# Minibinder design against a Planctomycetaceae oxidoreductase molybdopterin-binding domain-containing protein

Target sequence: MSSSLTICGTIGEPVQLTATELSQLPEAWQVRDLATVVPGREGAAIRLSALLDAFPPTEGATHITLHASRDGFAASLPMEAVRDVGLLVYEQNAAPLTAERGGPFRFLIENAAPCKTAELDACANVKFVDRIEYSRGPGADTR

Starting minibinder: SKDEMMIELFRLYKEAAKNGLVSREAHEETVSVVKAFLRIKKEAAEAYEAAKRYMEEKLREAKQ

Computed backbone of the complex, before any changes:
């Protein structure tokens, strides 16, 4: 049984995607070797811009919120500010992420500011992500 | 290609959704179609790799 990512909020209906389904989205949208864009990180990721294009919000959405439901953690980010620098990690060692590796998914921001210094900071590099929520205005943020 | 078809579908869908032209039912149907494309793409890749592996084995056997 593969864990799934849920995309929800201001979207028609929630969408569930497995790591396998994420890996099959267009190749132009993939980062197959994460180290090439985030030094020191291993695995494969899909660009956030790809998720926003494939499963777009309905009108008026301005923010995404990354949820790690197991920990009650959330980071809310302006959608347009993060769309081109966000990466959702779905694979490491040719397999879906285990909990030890921060699964089911990890979110990374390319060139993130130091934690607690900006909206797009290292505190928004969220492990254990299981849900991405679209909203009109800022969502939950427990950073 | 399947990637190009998916990218074009996503572009059209995003534009329609942005303009409020997509019902809940159309959204559900679009997601269903996308998932079918993802599944078919994976299955085709698996079938290709299996066939390739089989042929490479037979060629090795013939050269021994």
């Amino acid at each position: 049984m593969s864990s799934s990512l849920t995309i929800c909020g201001t979207i028609g209906e929630p969408v569930q995607l497995t790591a396998t389904e994420l890996s099959q989205l267009p190749e132009a949208w993939q980062v197959r070797d994460l180290a090439t864009v985030v030094p020191g990180r291993e695995g494969a990721a899909i660009r956030l811009s790809a998720l926003l294009d494939a499963f777009p919000p309905t009108e008026g959405a301005t923010h995404i919120t990354l949820h790690a439901s197991r920990d009650g953690f959330a980071a809310s980010l302006p959608m347009e500010a993060v769309r081109d620098v966000g990466l959702l990690v779905y694979e490491q060692n040719a397999a879906p992420l285990t909990a030890e590796r921060g699964g089911p998914f990890r979110f990374l921001i390319e060139n993130a500011a130091p934690c607690k210094t900006a909206e797009l900071d290292a505190c928004a590099n969220v492990k254990f992500v299981d849900r991405i929520e679209y909203s009109r205005g800022p969502g939950a943020d427990t950073r | 290609s399947k990637d190009e078809m998916m990218i074009e579908l996503f572009r059209l869908y995003k534009e329609a959704a942005k303009n409020g032209l997509v019902s809940r039912e159309a959204h559900e149907e679009t997601v269903s179609v996308v998932k079918a494309f993802l599944r078919i793409k994976k299955e085709a890749a698996e079938a290709y790799e299996a066939a390739k592996r089989y042929m490479e084995e037979k060629l090795r056997e013939a050269k021994q």

Every structure here, and every gain, loss or lack of change, is estimated by computation rather than measured.

## The binder's second helix

Trial 1 makes the replacement L38T in the starting design, which serves as the baseline until a variant improves on it. Leu38, in the binder's second helix, rests against target Glu21, Gln24 and Leu25. The replacement is disfavored by the calculation and yields no reliable binding pose. Threonine is shorter and more polar than leucine, and probably covers this patch less well.

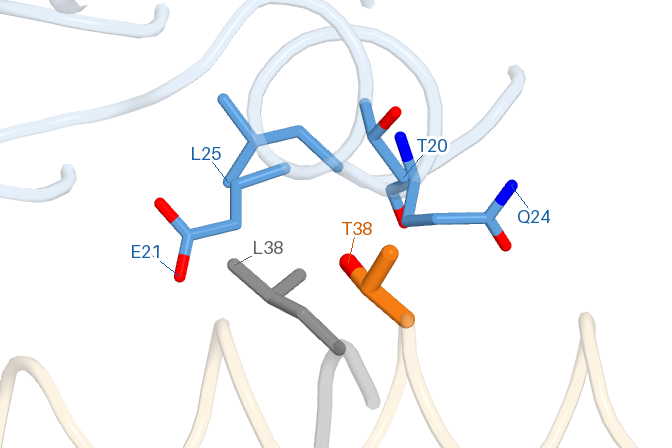
L38T overlaid on the baseline pose near target Glu21, Gln24 and Leu25, with the old side chain gray, the new one orange and the target blue. In every panel, a dashed line is a polar contact in that particular model; only those that persist from model to model count as bonds in the text.

Trial 2 combines I7V/A17G/L38V. In the first helix, Ile7 lies against target Pro26 and Trp29 and Ala17 grazes target Pro56, while Leu38 has the contacts just described. The calculation strongly disfavors the set, and the binder's placement becomes uncertain. Each replacement removes nonpolar surface, and glycine can weaken a helix, but their effects cannot be separated here.

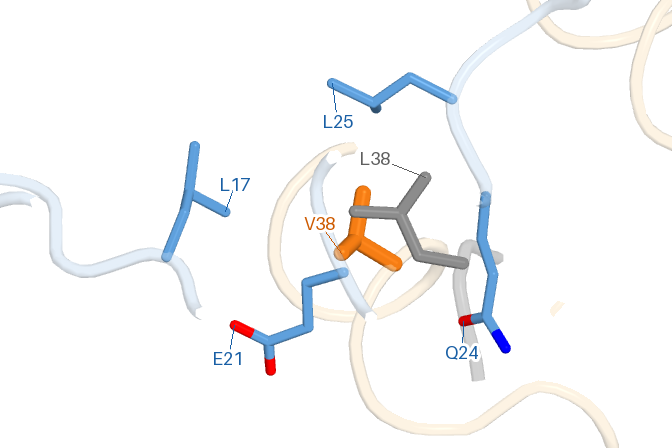
L38V beside target Leu17, Glu21, Gln24 and Leu25.

Trial 3 tests V34H in the middle of the second helix, where valine touches target Phe55. Histidine is strongly disfavored, with no dependable model of the complex. A larger, polar ring may fit poorly where a compact hydrocarbon meets the aromatic side chain.

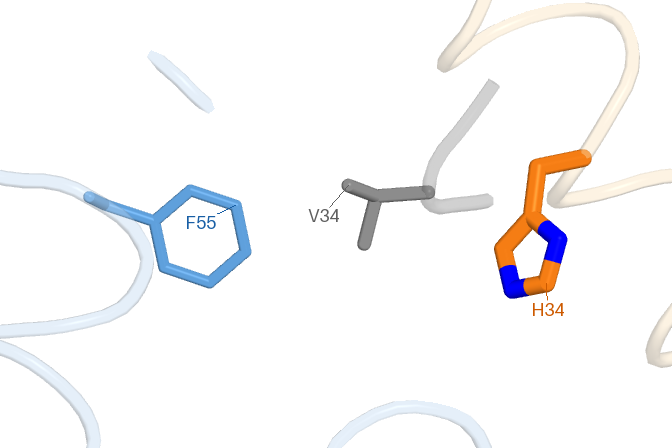
V34H overlaid on the baseline pose beside target Phe55.

Trial 4 introduces R24P at the start of that helix, where arginine lies against target Glu13 and forms a salt bridge with it. The calculation strongly favors this variant, which becomes the baseline. Pro24 makes no persistent contact with the target, so its contacts do not explain the gain. Proline often suits the first turn of a helix and may help set the binder's shape.

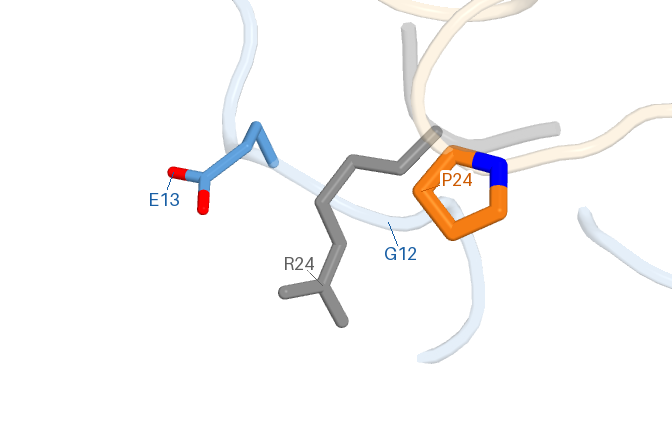
R24P near target Gly12 and Glu13.

## Around target Asp53 and Ala54

Trial 5 places F10W in the binder's first helix, where phenylalanine sits among target Leu25, Pro26, Trp29 and Ala54. It is heavily disfavored by the calculation, and no trustworthy pose emerges. The broad, rigid indole ring may be too bulky for the space between these residues.

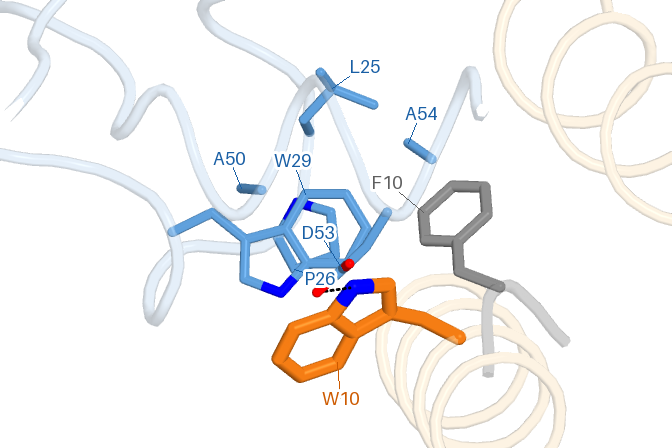
F10W among target Leu25, Pro26, Trp29, Ala50, Asp53 and Ala54.

Trial 6 makes T30H at a second-helix position with no lasting target contact. Histidine is favored and joins Pro24 in the baseline. It hydrogen-bonds to the backbone of target Asp53 and Ala54 and leans on Pro56. Binder His27 also gains a backbone hydrogen bond and packing with Pro56, while binder Lys14 leaves that proline and Phe10 trades target Leu25 and Trp29 for Asp53. The imidazole probably anchors the binder to backbone groups exposed where a target helix ends.

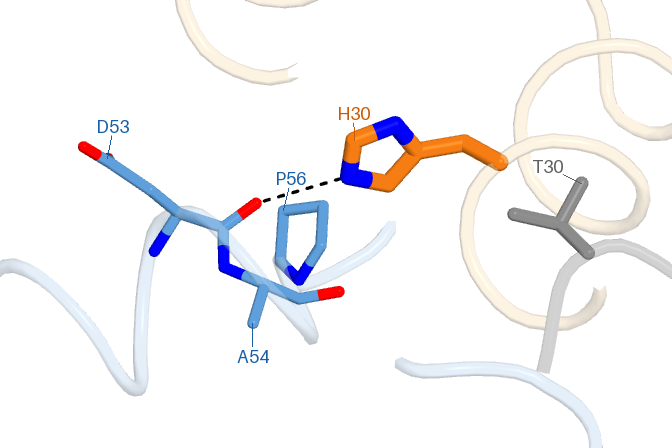
T30H beside target Asp53, Ala54 and Pro56.

## Along both contact helices

Trial 7 tests K41L in the loop after the binder's second helix. The lysine touches target Gln24 and hydrogen-bonds to its backbone. The calculation is indifferent, and the baseline keeps lysine. Leu41 retains the packing without the hydrogen bond. Binder Lys2 picks up a bond to that backbone, while binder Lys35 loses its polar links to target Gln16 and Glu21, so gains and losses may roughly cancel.

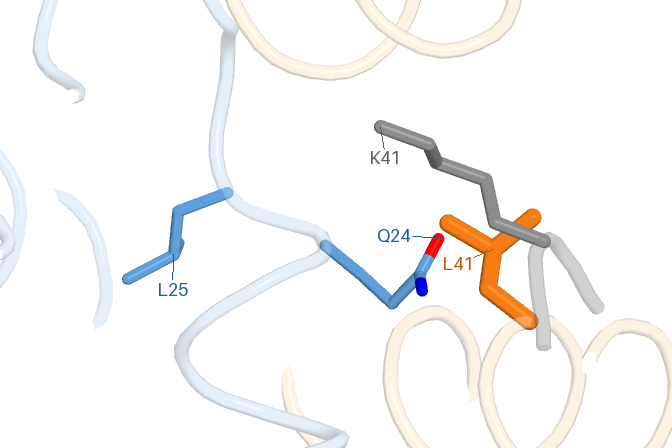
K41L near target Gln24 and Leu25.

Trial 8 combines D3M/F10L/K35Y. Binder Asp3 touches target Pro26 and hydrogen-bonds to the Glu27 backbone, and Phe10 contacts target Pro26, Asp53 and Ala54. Binder Lys35 bonds to the target's Gln16 backbone, pairs with Glu21 and touches Phe55. The combination is strongly disfavored, leaving the pose unresolved. It removes charged partners from both helices and an aromatic ring from the center, any of which could contribute.

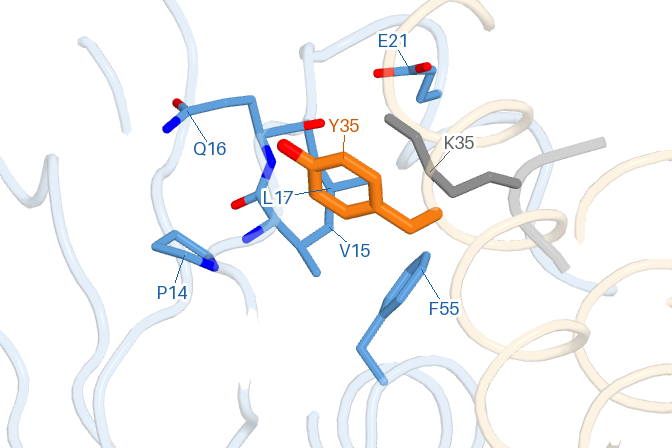
K35Y overlaid on the baseline pose near target Val15, Gln16, Glu21 and Phe55.

Trial 9 makes H30I, replacing the histidine that bonds to the target's Asp53 and Ala54 backbone and touches Pro56. The calculation disfavors it by a wide margin. Ile30 has no stable target contact, and the pose shifts: binder His27 lets go of Pro56, and Phe10 returns to target Leu25 and Trp29. Isoleucine's side chain cannot hydrogen-bond, and threonine's presumably falls short, which supports an anchoring role for histidine.

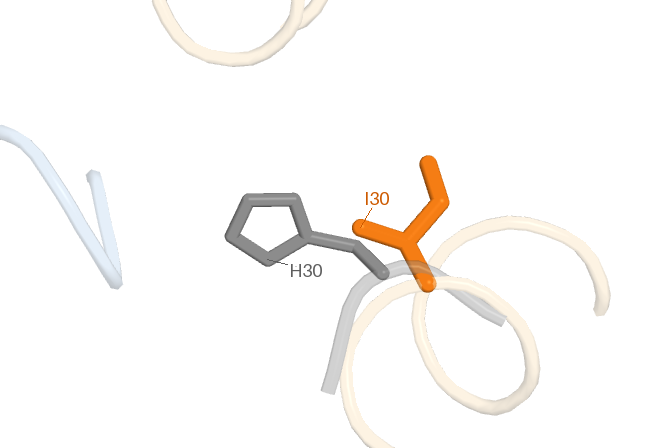
H30I with the baseline binder overlaid on the variant's pose, and no target residue near enough to draw.

Trial 10 tests L38E, where leucine now touches target Phe55 as well as Glu21, Gln24 and Leu25. Glutamate is strongly disfavored, and the binder has no well-defined placement. The likely costs are burying a charge against nonpolar side chains and bringing it near the like-charged Glu21.

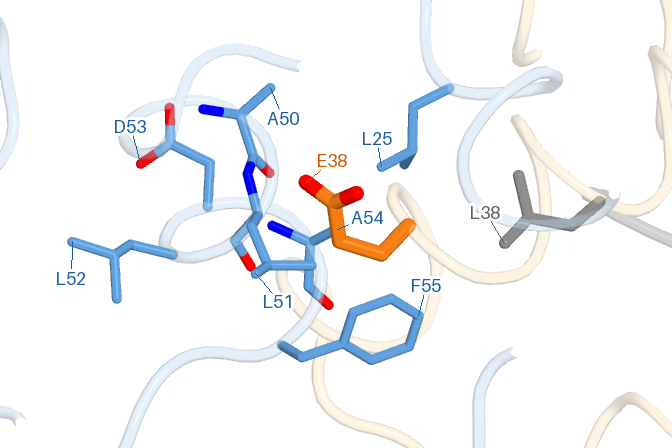
L38E overlaid on the baseline pose, with target Leu25 and Ala50 through Phe55.

Trial 11 makes F10R, replacing the ring that meets target Pro26, Asp53 and Ala54. The result is essentially neutral, so phenylalanine stays. Arg10 lies along target Trp29, Ala50 and Asp53, hydrogen-bonds to Ser49 and forms a salt bridge with Asp53, though it also approaches the positive Arg83. Elsewhere, packing rearranges and binder Lys35 loses its polar links. Unlike tryptophan, arginine is slender and flexible, which may let it fit and offset the lost ring with polar contacts.

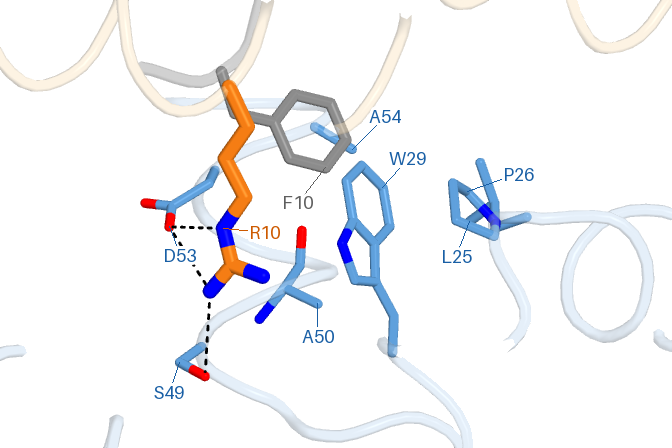
F10R among target Trp29, Ser49, Ala50 and Asp53.

Trial 12 combines D3E/V34I/L38Q. Binder Asp3 meets target Pro26 and the Glu27 backbone, Val34 touches target Ala54 and Phe55, and Leu38 covers its patch around target Leu25. The calculation strongly disfavors the trio and gives no credible pose. Polar glutamine at position 38 is a plausible cause, given the threonine and glutamate results, but the longer side chains at 3 and 34 may also matter.

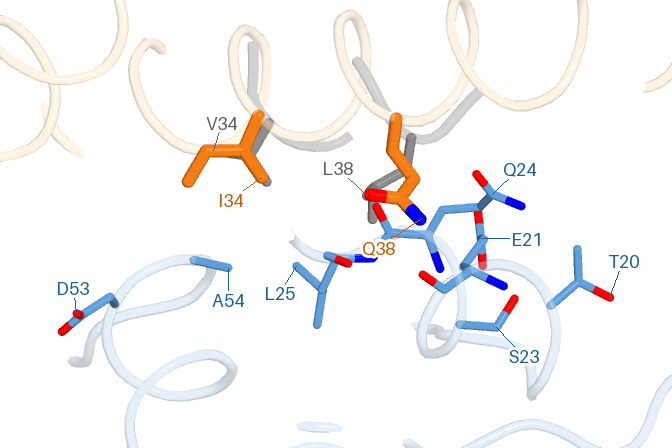
V34I/L38Q overlaid on the baseline pose near target Glu21, Gln24, Leu25, Asp53 and Ala54.

## The rim and the end of the second helix

Trial 13 introduces S1N/K14R/A51L. Binder Ser1, at the N-terminus, and Ala51, in the third helix, make no regular target contact. Lys14, in the first helix, forms a salt bridge with target Asp53 close to the like-charged Arg83. This set is disfavored by the calculation. Arg14 keeps the same partners, and Asn1 and Leu51 remain off the target, so the contacts leave the decline unexplained.

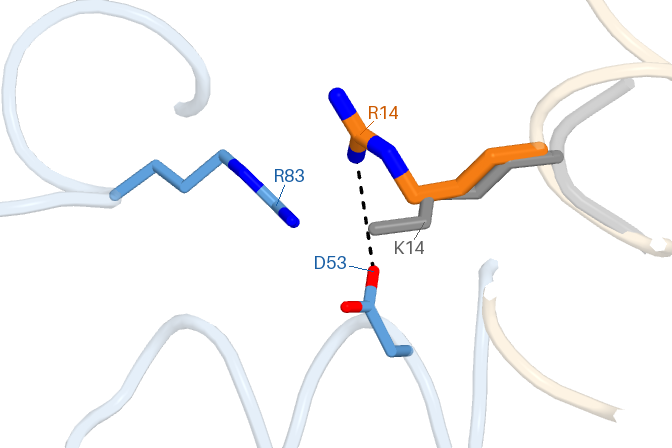
K14R beside target Asp53 and Arg83.

Trial 14 tests K42R at a binder loop position that touches target Thr20. The calculation shows no real preference, and the baseline is unchanged. Arginine touches the same threonine, as might be expected when one long, positive side chain replaces another at the edge of an interface.

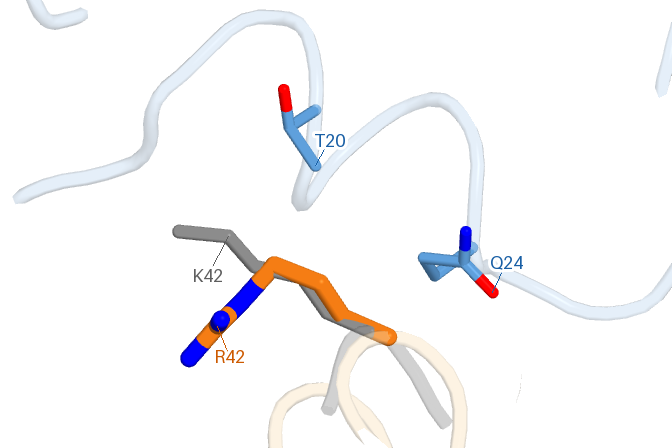
K42R near target Thr20 and Gln24.

Trial 15 combines K14R/A17R/I40G. Binder Lys14 pairs with target Asp53, while Ala17 and the loop residue Ile40 have no sustained target contact. The calculation favors the combination, and all three replacements enter the baseline. Arg14 preserves the salt bridge, Arg17 hydrogen-bonds to the backbone of target Pro57 and lies against Glu59, and Gly40 stays off the target.

Binder Arg39 takes over the Gln16 backbone bond from Lys35, which also leaves target Glu21 and gains packing on Val15. Binder Lys2 bonds to target Gln24. The longer reach of Arg17 is a plausible benefit, and glycine may relax the loop, but no replacement is isolated. K14R appears in both a favored and a disfavored set, so its own effect is unknown.

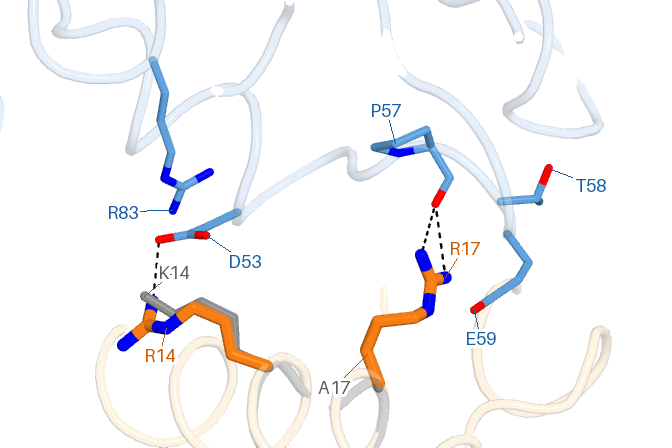
K14R/A17R near target Asp53, Pro57, Thr58, Glu59 and Arg83.

Trial 16 makes L38V alone, where leucine contacts target Glu21, Gln24, Leu25 and Phe55. It is neither favored nor disfavored, and leucine is retained. Val38 keeps these contacts except for Phe55. Valine resembles threonine in shape, so its tolerance suggests that nonpolar character matters more than length. The baseline has changed since trials 1 and 2, however, so this neither proves that explanation nor clears valine in the earlier combination.

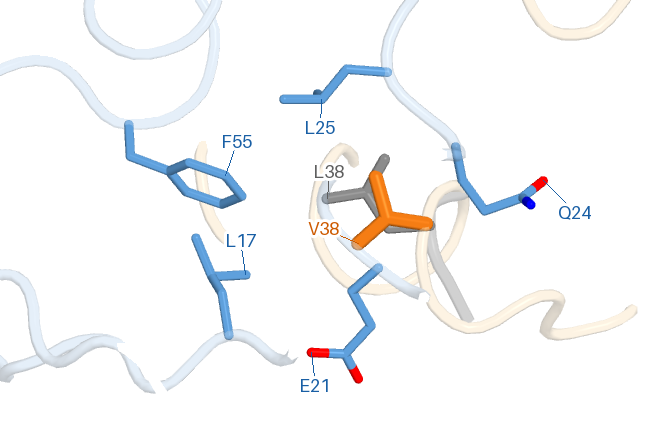
L38V beside target Leu17, Glu21, Gln24, Leu25 and Phe55.

## What this target wants from a binder

The best design carries K14R/A17R/R24P/T30H/I40G. It is strongly favored over the starting design, and its interface is predicted with confidence.

Final sequence: SKDEMMIELFRLYREARKNGLVSPEAHEEHVSVVKAFLRGKKEAAEAYEAAKRYMEEKLREAKQ

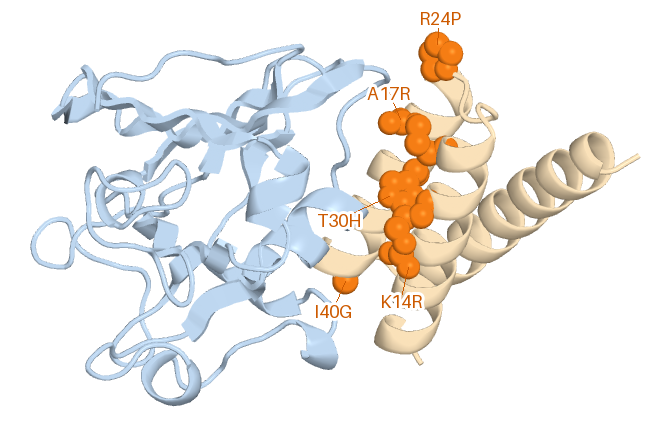
The final complex, with the target pale blue, the binder pale orange and the side chains that differ from the start as orange spheres.

The predictions favor a largely nonpolar center. Binder Met6, Ile7 and Phe10 gather around target Pro26, while Val31, Val34 and Leu38 cover target Phe55, with Leu38 also reaching Leu25. Position 34 does well with compact valine, and position 38 accepts leucine or, in the final background, valine. Position 10 accepts phenylalanine or a flexible arginine that reaches target Asp53.

Beside this center, the predictions favor hydrogen bonds to the target's backbone, most clearly from His30 to Asp53 and Ala54, supported by binder His27 at target Pro56. Proline is preferred at binder position 24, even at the cost of a salt bridge. At the rim, the best model places binder Arg14 by target Asp53, Arg17 by Pro57 and Glu59, and Arg39 by Gln16 and Glu21, though their separate contributions are untested. Binder positions 41 and 42 tolerate the replacements tried.

The calculations argue against tryptophan at binder position 10, isoleucine at 30, histidine at 34, and polar or acidic side chains at 38.